# Substitutions in an antibody Fv modelled against an SMI1/KNR4 family protein

The target is an SMI1/KNR4 family (SUKH-1) protein from Eubacteriales, possibly a single domain of it.

Target sequence: MWAKFDFNDPYEGEIIESINNIPIPVEYIDFMKKHNGGEGDTGKSWLLLYPFEELVEINEDYQEYLKDGFIIGSNGGGELFGINGDGKYFIVPDIVEEEYLTVIGNSIENLPEDINRYWSNQ

Starting Fv, numbered sequentially along each chain: VH: QVQLVQSGAEVKKPGSSVKVSCKASGGDLEDYFIGWVRQAPGQGLEWVGSVNPGSGYTNYARKFQGRVTITADKSSNIAYMELTSLRFEDTAVYYCARSGGDDDSGTGSSRHTALDVWGQGTTVTVSS VL: QSALTQPPSASGSPGQSVTISCTGTYNKGVKFDYISWYQQHAGKVPKLMIFEDSKRPSGVPDRFSGSKSGNTASLTVSGLQAEDEADYYCSSREKYRLILVFGGGTKLTVL

Predicted structure:
Amino acid sequence: MWAKFDFNDPYEGEIIESINNIPIPVEYIDFMKKHNGGEGDTGKSWLLLYPFEELVEINEDYQEYLKDGFIIGSNGGGELFGINGDGKYFIVPDIVEEEYLTVIGNSIENLPEDINRYWSNQ
Amino acid sequence: QVQLVQSGAEVKKPGSSVKVSCKASGGDLEDYFIGWVRQAPGQGLEWVGSVNPGSGYTNYARKFQGRVTITADKSSNIAYMELTSLRFEDTAVYYCARSGGDDDSGTGSSRHTALDVWGQGTTVTVSS
Amino acid sequence: QSALTQPPSASGSPGQSVTISCTGTYNKGVKFDYISWYQQHAGKVPKLMIFEDSKRPSGVPDRFSGSKSGNTASLTVSGLQAEDEADYYCSSREKYRLILVFGGGTKLTVL
Repeated sequence: MWAKFDFNDPYEGEIIESINNIPIPVEYIDFMKKHNGGEGDTGKSWLLLYPFEELVEINEDYQEYLKDGFIIGSNGGGELFGINGDGKYFIVPDIVEEEYLTVIGNSIENLPEDINRYWSNQ
Repeated sequence: QVQLVQSGAEVKKPGSSVKVSCKASGGDLEDYFIGWVRQAPGQGLEWVGSVNPGSGYTNYARKFQGRVTITADKSSNIAYMELTSLRFEDTAVYYCARSGGDDDSGTGSSRHTALDVWGQGTTVTVSS
Repeated sequence: QSALTQPPSASGSPGQSVTISCTGTYNKGVKFDYISWYQQHAGKVPKLMIFEDSKRPSGVPDRFSGSKSGNTASLTVSGLQAEDEADYYCSSREKYRLILVFGGGTKLTVL
């Protein structure tokens, strides 16, 4: 799943539990404690996974456009990835309109495969 | 020991198109990004865009959006850059370059941040 | 008008040290990361000297060093040699996009 991903060092900073009043899943926090983001090839796309400490600042740019979720990454060229209020993972165009948001999965462990499945169905 | 070999020089008229090829040897094209950089006579380096041949994912500099298409053919190990609606200011040497190669001949980095292997360049002259 | 500003020229005597600066100009919402440096001799292809701010590719001598502080990166060439006379370009990646940007270049002369 994450075989070709270049991970950052583990996150060792302050743990926040929500962004814009949206809960951060514990499994995502646990993942970031081991791997604080990075980048790599999913097989059918590229994934930039943002460092945990940058998420608050990044999401200040999107809070007017995204009411039930927050952004965690991108493919670097047109789409963003995020987590919604139900703890589900989604893809959305980087010009964010919630009507174009598509839920693609439910765990960080499966995110690369979920991204690939999304593009296979397009 | 990855090597990138580009197609030969081109002379083109304004309004036409050019397609430059970049053949990789000593490694599989799909394992890294191929980026394109140009250099007009007496000028500096300018980013054009890139492709990840494994995923087919592309990214183009804003200046070239709508005029450039960058592709890769994994079976032949060749990447391509096509630039349309050519103008006199498109006269330049066009380089392909590898990024994100995590092997003995590169930086050891899998990130698309730096260009560690360069092709010899292809001169494109736009002249009427 | 590159978003990365370099001095157009720099010079030094053999054996001395020279530092070339690369300063980012932030547009609102656009940030840069992963500074790289390239050496280009006249009529030759560019060569990667520094990547990820301060790392050297295999085969680049340790007299070439890179650093970054705030929005300014520096390439330092110590023990200057005649063959170091070349153009030097900094490059950065936009932090949230896979777009690279080059500085305008610095011509290094060895006296």

Every structure and effect reported here comes from a computed model of the interface, not from measurement.

## Round 1

The first variant is heavy-chain Ser55→Ala + Arg111→Ala. Ser55 rests against target Lys44. Arg111, in CDR-H3, forms a salt bridge with target Asp6, hydrogen-bonds to its backbone and to Asn8, and lies against Glu39.

The pair is predicted to be severely damaging, and the starting design remains the incumbent. The variant cannot be placed on the target with confidence. Loss of the arginine's charged network is the likelier cause, although Ser55 changes too.

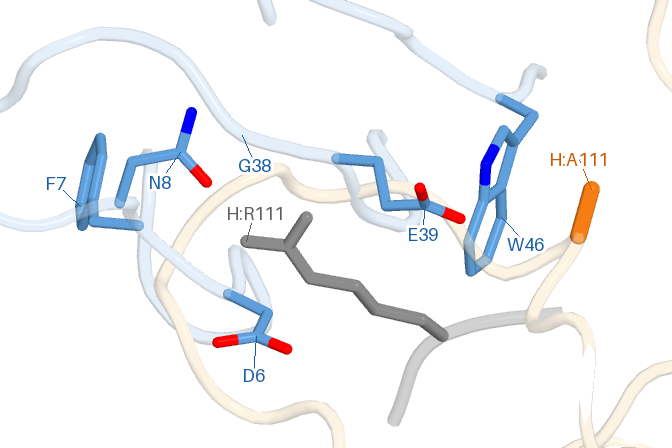
Heavy-chain Arg111→Ala near target Asp6, Asn8 and Glu39, with the variant laid onto the earlier pose (old side chain gray, new orange, target residues blue). Throughout, dashed lines are the polar contacts of just the one model drawn; the text counts only contacts that most of the models share.

## Round 2

Heavy-chain Tyr57→Met + Asp102→Tyr alters CDR-H2 and CDR-H3. Tyr57 lies against target Asn75 and Gly77 and hydrogen-bonds to their backbones, whereas Asp102 has no stable contact.

The calculation favors the variant, which becomes the incumbent. Met57 keeps the packing on Asn75 without the hydrogen bonds, Tyr102 makes no lasting contact, and light-chain Leu98 now packs against target Gly76. A flexible side chain at 57 may let the loops settle, or removing a negative charge may suit this acidic target.

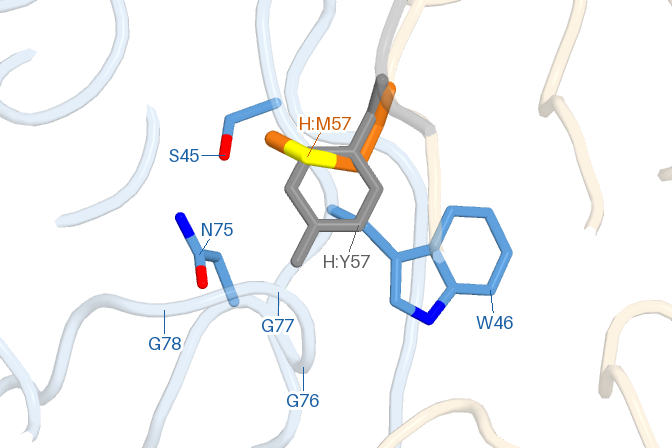
Heavy-chain Tyr57→Met beside target Trp46, Asn75 and Gly77.

## Round 3

In heavy-chain Asn59→Gln + Arg111→Leu, the asparagine being replaced only grazes target Gly76 and Gly77, while the arginine engages Asp6, Asn8 and Glu39.

This variant is predicted to bind worse and is dropped. Gln59 packs on both glycines and Leu111 meets target Trp46, but the arginine's polar bonds vanish, as does a backbone hydrogen bond from heavy-chain His112 to target Glu39. The new packing apparently cannot replace them.

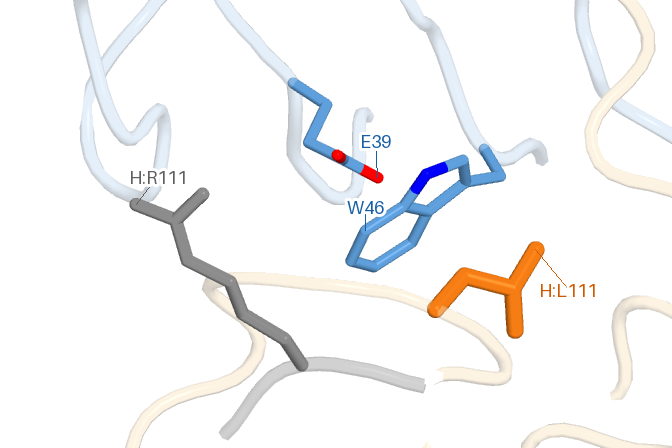
Heavy-chain Arg111→Leu near target Glu39 and Trp46, with the old binder laid onto the new pose.

## Round 4

Heavy-chain Phe33→Tyr + Thr58→Pro changes a CDR-H1 ring that packs on target Trp46 and a CDR-H2 residue at the fringe of Gly77.

The substitutions are expected to reduce affinity, so the incumbent stands. Both positions keep their contacts, but the His112 bond to target Glu39 is lost, along with the salt bridge from light-chain Lys31 to target Glu57. Despite gains elsewhere, the added hydroxyl or the rigid proline may shift the Fv unfavorably.

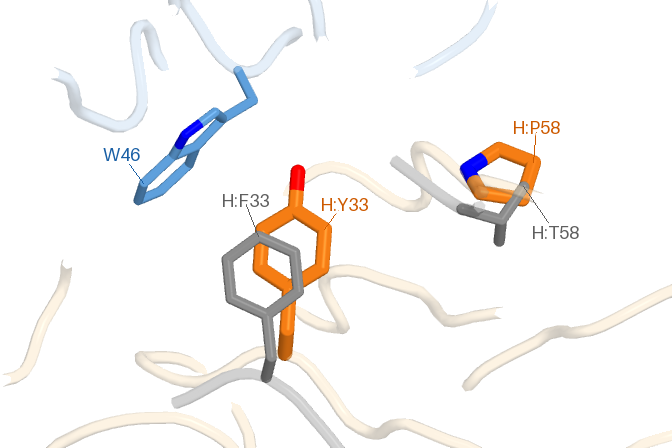
Heavy-chain Phe33→Tyr + Thr58→Pro, shown with target Trp46.

## Round 5

This round combines heavy-chain Asn52→Leu + light-chain Arg97→Thr. Asn52 makes only marginal contact with target Asp41 and Trp46, and Arg97 forms a salt bridge with target Asp94.

The combination is predicted to be advantageous and is carried forward. Leu52 packs on Trp46, Thr97 just reaches target Leu48, and light-chain Tyr96 gains packing on target Glu54. Nonpolar cover for the tryptophan plausibly outweighs the lost salt bridge, though neither substitution is tested alone.

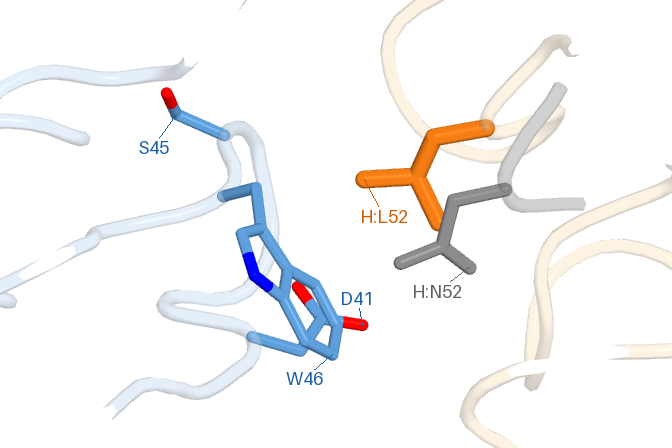
Heavy-chain Asn52→Leu beside target Asp41, Ser45 and Trp46.

## Round 6

Heavy-chain Phe33→Leu + Arg111→His replaces the ring against target Trp46 and the arginine bound to Asp6 and Asn8.

The calculation strongly disfavors the variant, and it is discarded. Neither new residue holds a contact, and heavy-chain Met57 loses the packing it has by now acquired on Trp46. Leucine may be too small to reach the tryptophan, while histidine is shorter than arginine and mostly uncharged.

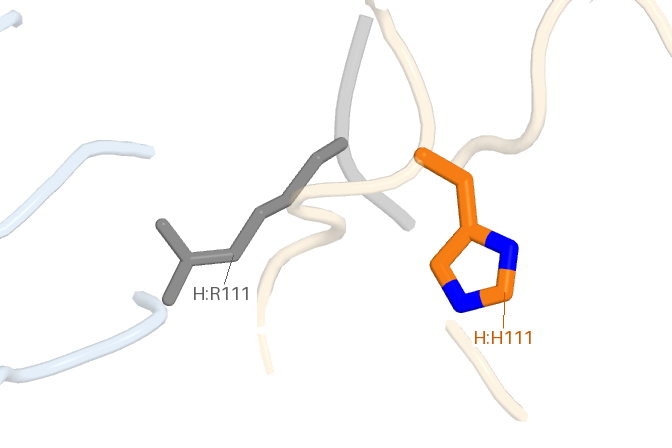
Heavy-chain Arg111→His, with the old binder laid onto the new pose and no target residue close enough to draw.

## Round 7

The substitutions are heavy-chain Gly100→Asn + light-chain Leu98→Thr. Gly100 skims target Trp46, and Leu98, in CDR-L3, packs on Trp46, Leu48 and Gly76.

Predicted binding is worse, leaving the incumbent in place. Asn100 finds no stable partner, and Thr98 only brushes Trp46 and Gly76. The smaller, more polar threonine probably underfills this hydrophobic patch, and replacing the glycine may also constrain CDR-H3.

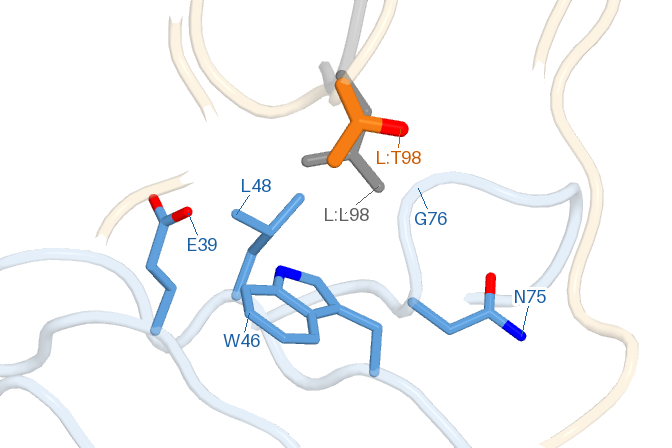
Light-chain Leu98→Thr near target Trp46, Leu48 and Gly76.

## Round 8

Heavy-chain Leu52→Gln + light-chain Thr97→Val revisits the positions of round 5. Leu52 lies against target Trp46, and Thr97 is at the edge of Leu48.

The pair is disfavored by the calculation and is not kept. Gln52 and Val97 make the same contacts as their predecessors, so the contacts alone do not explain the result. An amide may suit the tryptophan less well than leucine does, which would agree with round 5.

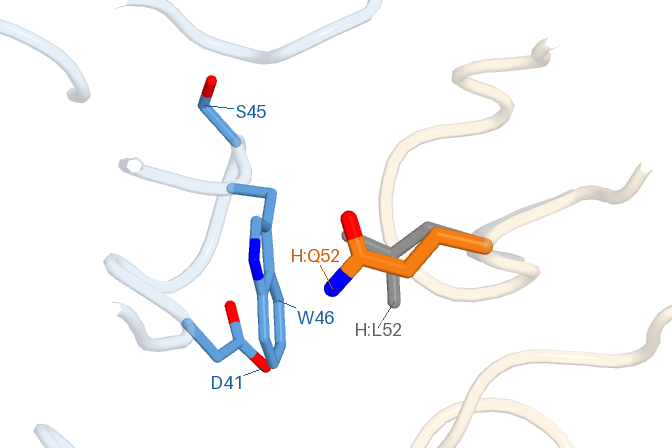
Heavy-chain Leu52→Gln beside target Asp41, Ser45 and Trp46.

## Round 9

Heavy-chain Arg111→Ser + light-chain Arg93→Tyr replaces two arginines. The first bridges to target Asp6 and lies against Glu39, and the second bridges to Glu39.

A large reduction in affinity is expected, and the incumbent is retained. No reliable pose emerges for the variant. Removing both positive charges presumably leaves this acidic patch without a complementary partner.

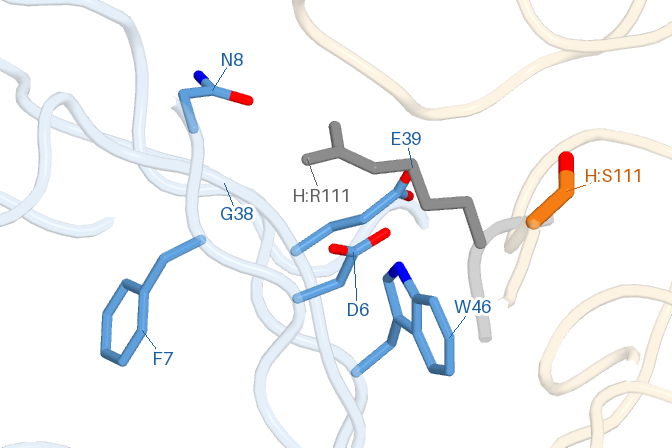
Heavy-chain Arg111→Ser near target Asp6, Asn8 and Glu39.

## Round 10

Light-chain Tyr34→Ala + Tyr96→Gln removes two aromatic rings. Tyr34 lightly touches target Asn8 and Glu39, while Tyr96 packs on Tyr50, Glu54 and Ile58 and hydrogen-bonds to Glu54.

The pair is predicted to be tolerated, with no clear gain, so the incumbent is unchanged. Ala34 has no stable contact, and Gln96 forms a backbone hydrogen bond with target Ser74. Light-chain Gly29 and Lys95 gain backbone bonds to target Asp61 and Tyr50, respectively, which may offset the lost packing.

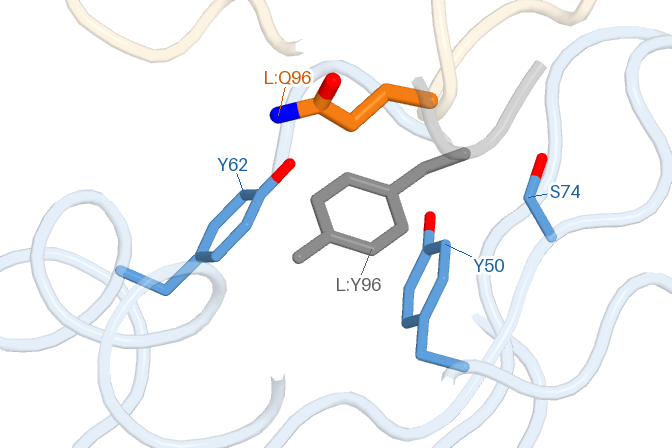
Light-chain Tyr96→Gln near target Tyr50, Tyr62 and Ser74, with the old binder laid onto the new pose.

## Round 11

Heavy-chain Pro53→Val + Gly108→Ser alters one residue each in CDR-H2 and CDR-H3, neither in steady contact with the target.

These substitutions are expected to enhance affinity, and the variant becomes the incumbent. The new residues also stay clear of the target. However, heavy-chain Tyr102 now packs on target Phe5, Ser110 packs on Asp6, and Arg111 adds a salt bridge to Glu39. The benefit is probably indirect, arising from altered loop conformation.

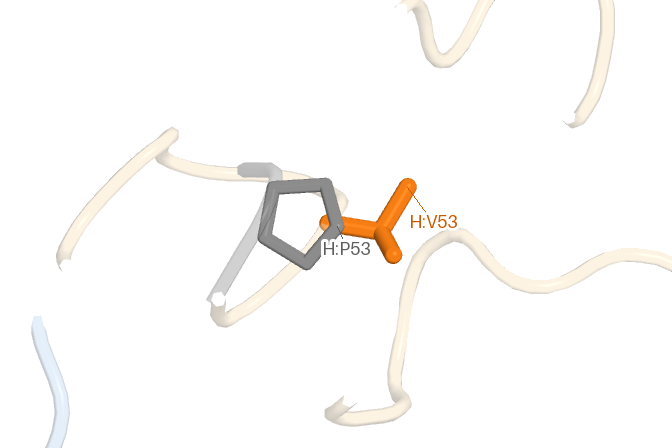
Heavy-chain Pro53→Val, with no target residue close enough to draw.

## Round 12

Light-chain Tyr96→Phe + Leu98→Phe changes CDR-L3. Tyr96 packs on target Tyr50, Glu54 and Ile58, with a hydrogen bond to Glu54, and Leu98 covers Trp46, Leu48 and Gly76.

The variant is predicted to bind far worse and is set aside. Phe96 retains Tyr50 and Ile58 but loses Glu54, Phe98 keeps the leucine's partners, and light-chain Asp33 comes close to the like-charged target Glu39. Since round 10 tolerates losing Tyr96, the bulk of Phe98 may be the greater problem, though this is not isolated.

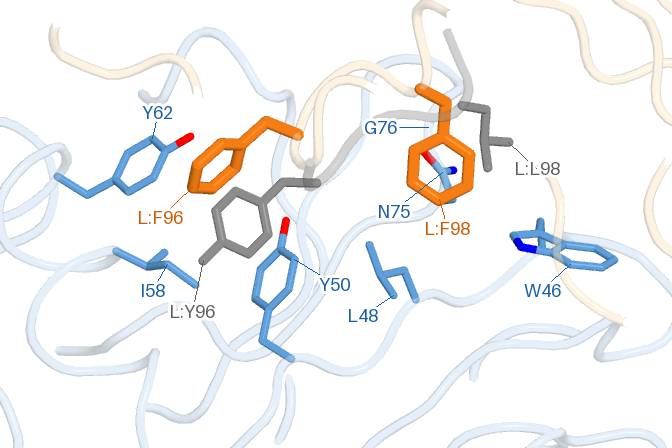
Light-chain Tyr96→Phe + Leu98→Phe near target Trp46, Leu48, Tyr50, Ile58 and Gly76.

## Round 13

Heavy-chain Asp31→Asn + Arg111→Ser removes two charges. Asp31 forms a salt bridge with target Lys4, while lying near Asp41, and Arg111 bridges to Asp6 and Glu39.

The calculation strongly disfavors this pair, and the incumbent stays. Asn31 only grazes Lys4 and Asp41, Ser111 holds no contact, and heavy-chain Tyr102 and Ser110 lose their packing on target Phe5 and Asp6. The lost salt bridges seem to outweigh any relief of repulsion from Asp41.

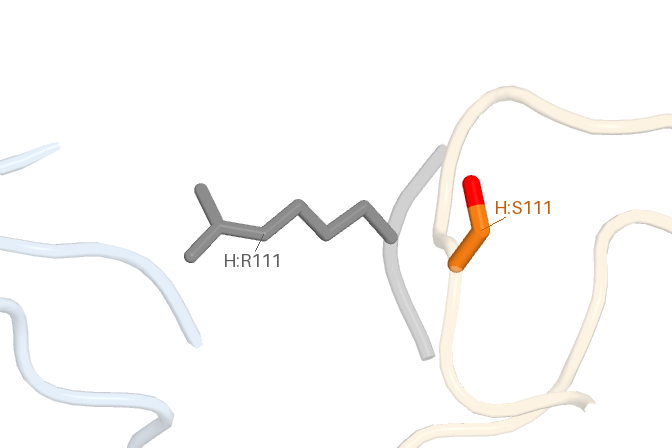
Heavy-chain Arg111→Ser, with the old binder laid onto the new pose and no target residue close enough to draw.

## Round 14

Heavy-chain Ser110→Val + Arg111→Phe replaces adjacent CDR-H3 residues. Both lie against target Asp6, and the arginine also bonds to Asp6, Asn8 and Glu39.

The change is predicted to be highly damaging and is not adopted. Val110 scarcely reaches Asp6, Phe111 has no stable partner, and heavy-chain Tyr102 and His112 lose their holds on target Phe5 and Glu39. Nonpolar side chains appear poorly matched to these carboxylates.

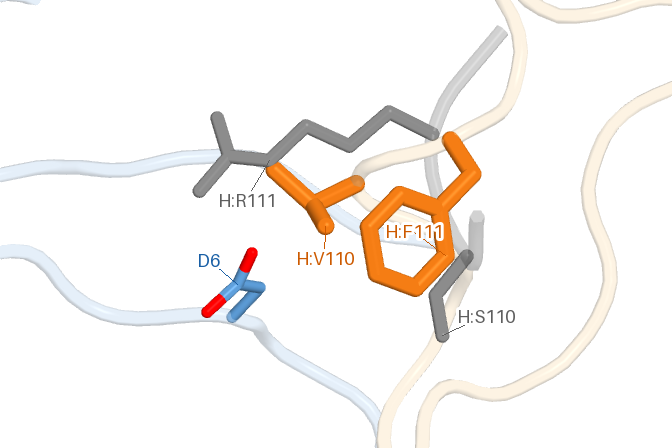
Heavy-chain Ser110→Val + Arg111→Phe near target Asp6, with the old binder laid onto the new pose.

## The best design and what the target favors

The round 11 design is the best overall, with a confidently modelled interface and much better predicted binding than the start. It carries heavy-chain Asn52→Leu + Pro53→Val + Tyr57→Met + Asp102→Tyr + Gly108→Ser and light-chain Arg97→Thr.

Final Fv: VH: QVQLVQSGAEVKKPGSSVKVSCKASGGDLEDYFIGWVRQAPGQGLEWVGSVLVGSGMTNYARKFQGRVTITADKSSNIAYMELTSLRFEDTAVYYCARSGGYDDSGTSSSRHTALDVWGQGTTVTVSS VL: QSALTQPPSASGSPGQSVTISCTGTYNKGVKFDYISWYQQHAGKVPKLMIFEDSKRPSGVPDRFSGSKSGNTASLTVSGLQAEDEADYYCSSREKYTLILVFGGGTKLTVL

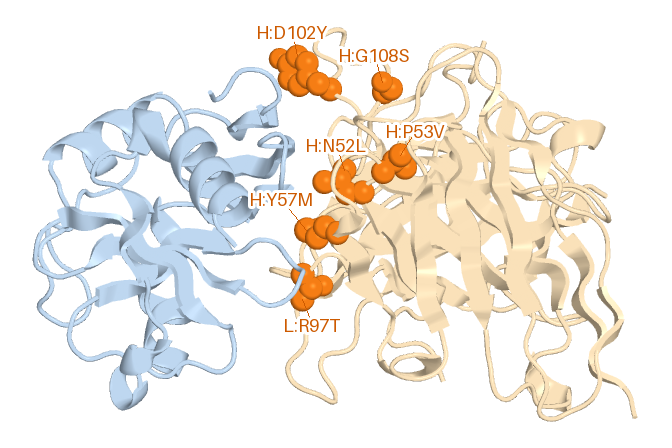
The final complex, with the target pale blue, the binder pale orange and side chains that differ from the start as orange spheres.

The predictions favor positive charge against target Asp6 and Glu39, above all arginine at heavy-chain 111. Every variant lacking it fares worse, although each carries a second substitution. The best design also pairs light-chain Arg93, Lys95 and Lys31 with target Glu39, Glu54 and Glu57, respectively, and heavy-chain Asp31 with target Lys4.

Around target Trp46, the predictions favor nonpolar side chains of well-matched size: heavy-chain Phe33, Leu52 and Met57, and light-chain Leu98. Light-chain 96 appears more permissive, the salt bridge from light-chain 97 appears dispensable, and loop residues away from the target can still matter. On this computed evidence, the changes to avoid are neutralizing the arginines that face the acidic patch, placing polar side chains against Trp46, and shrinking or enlarging light-chain Leu98.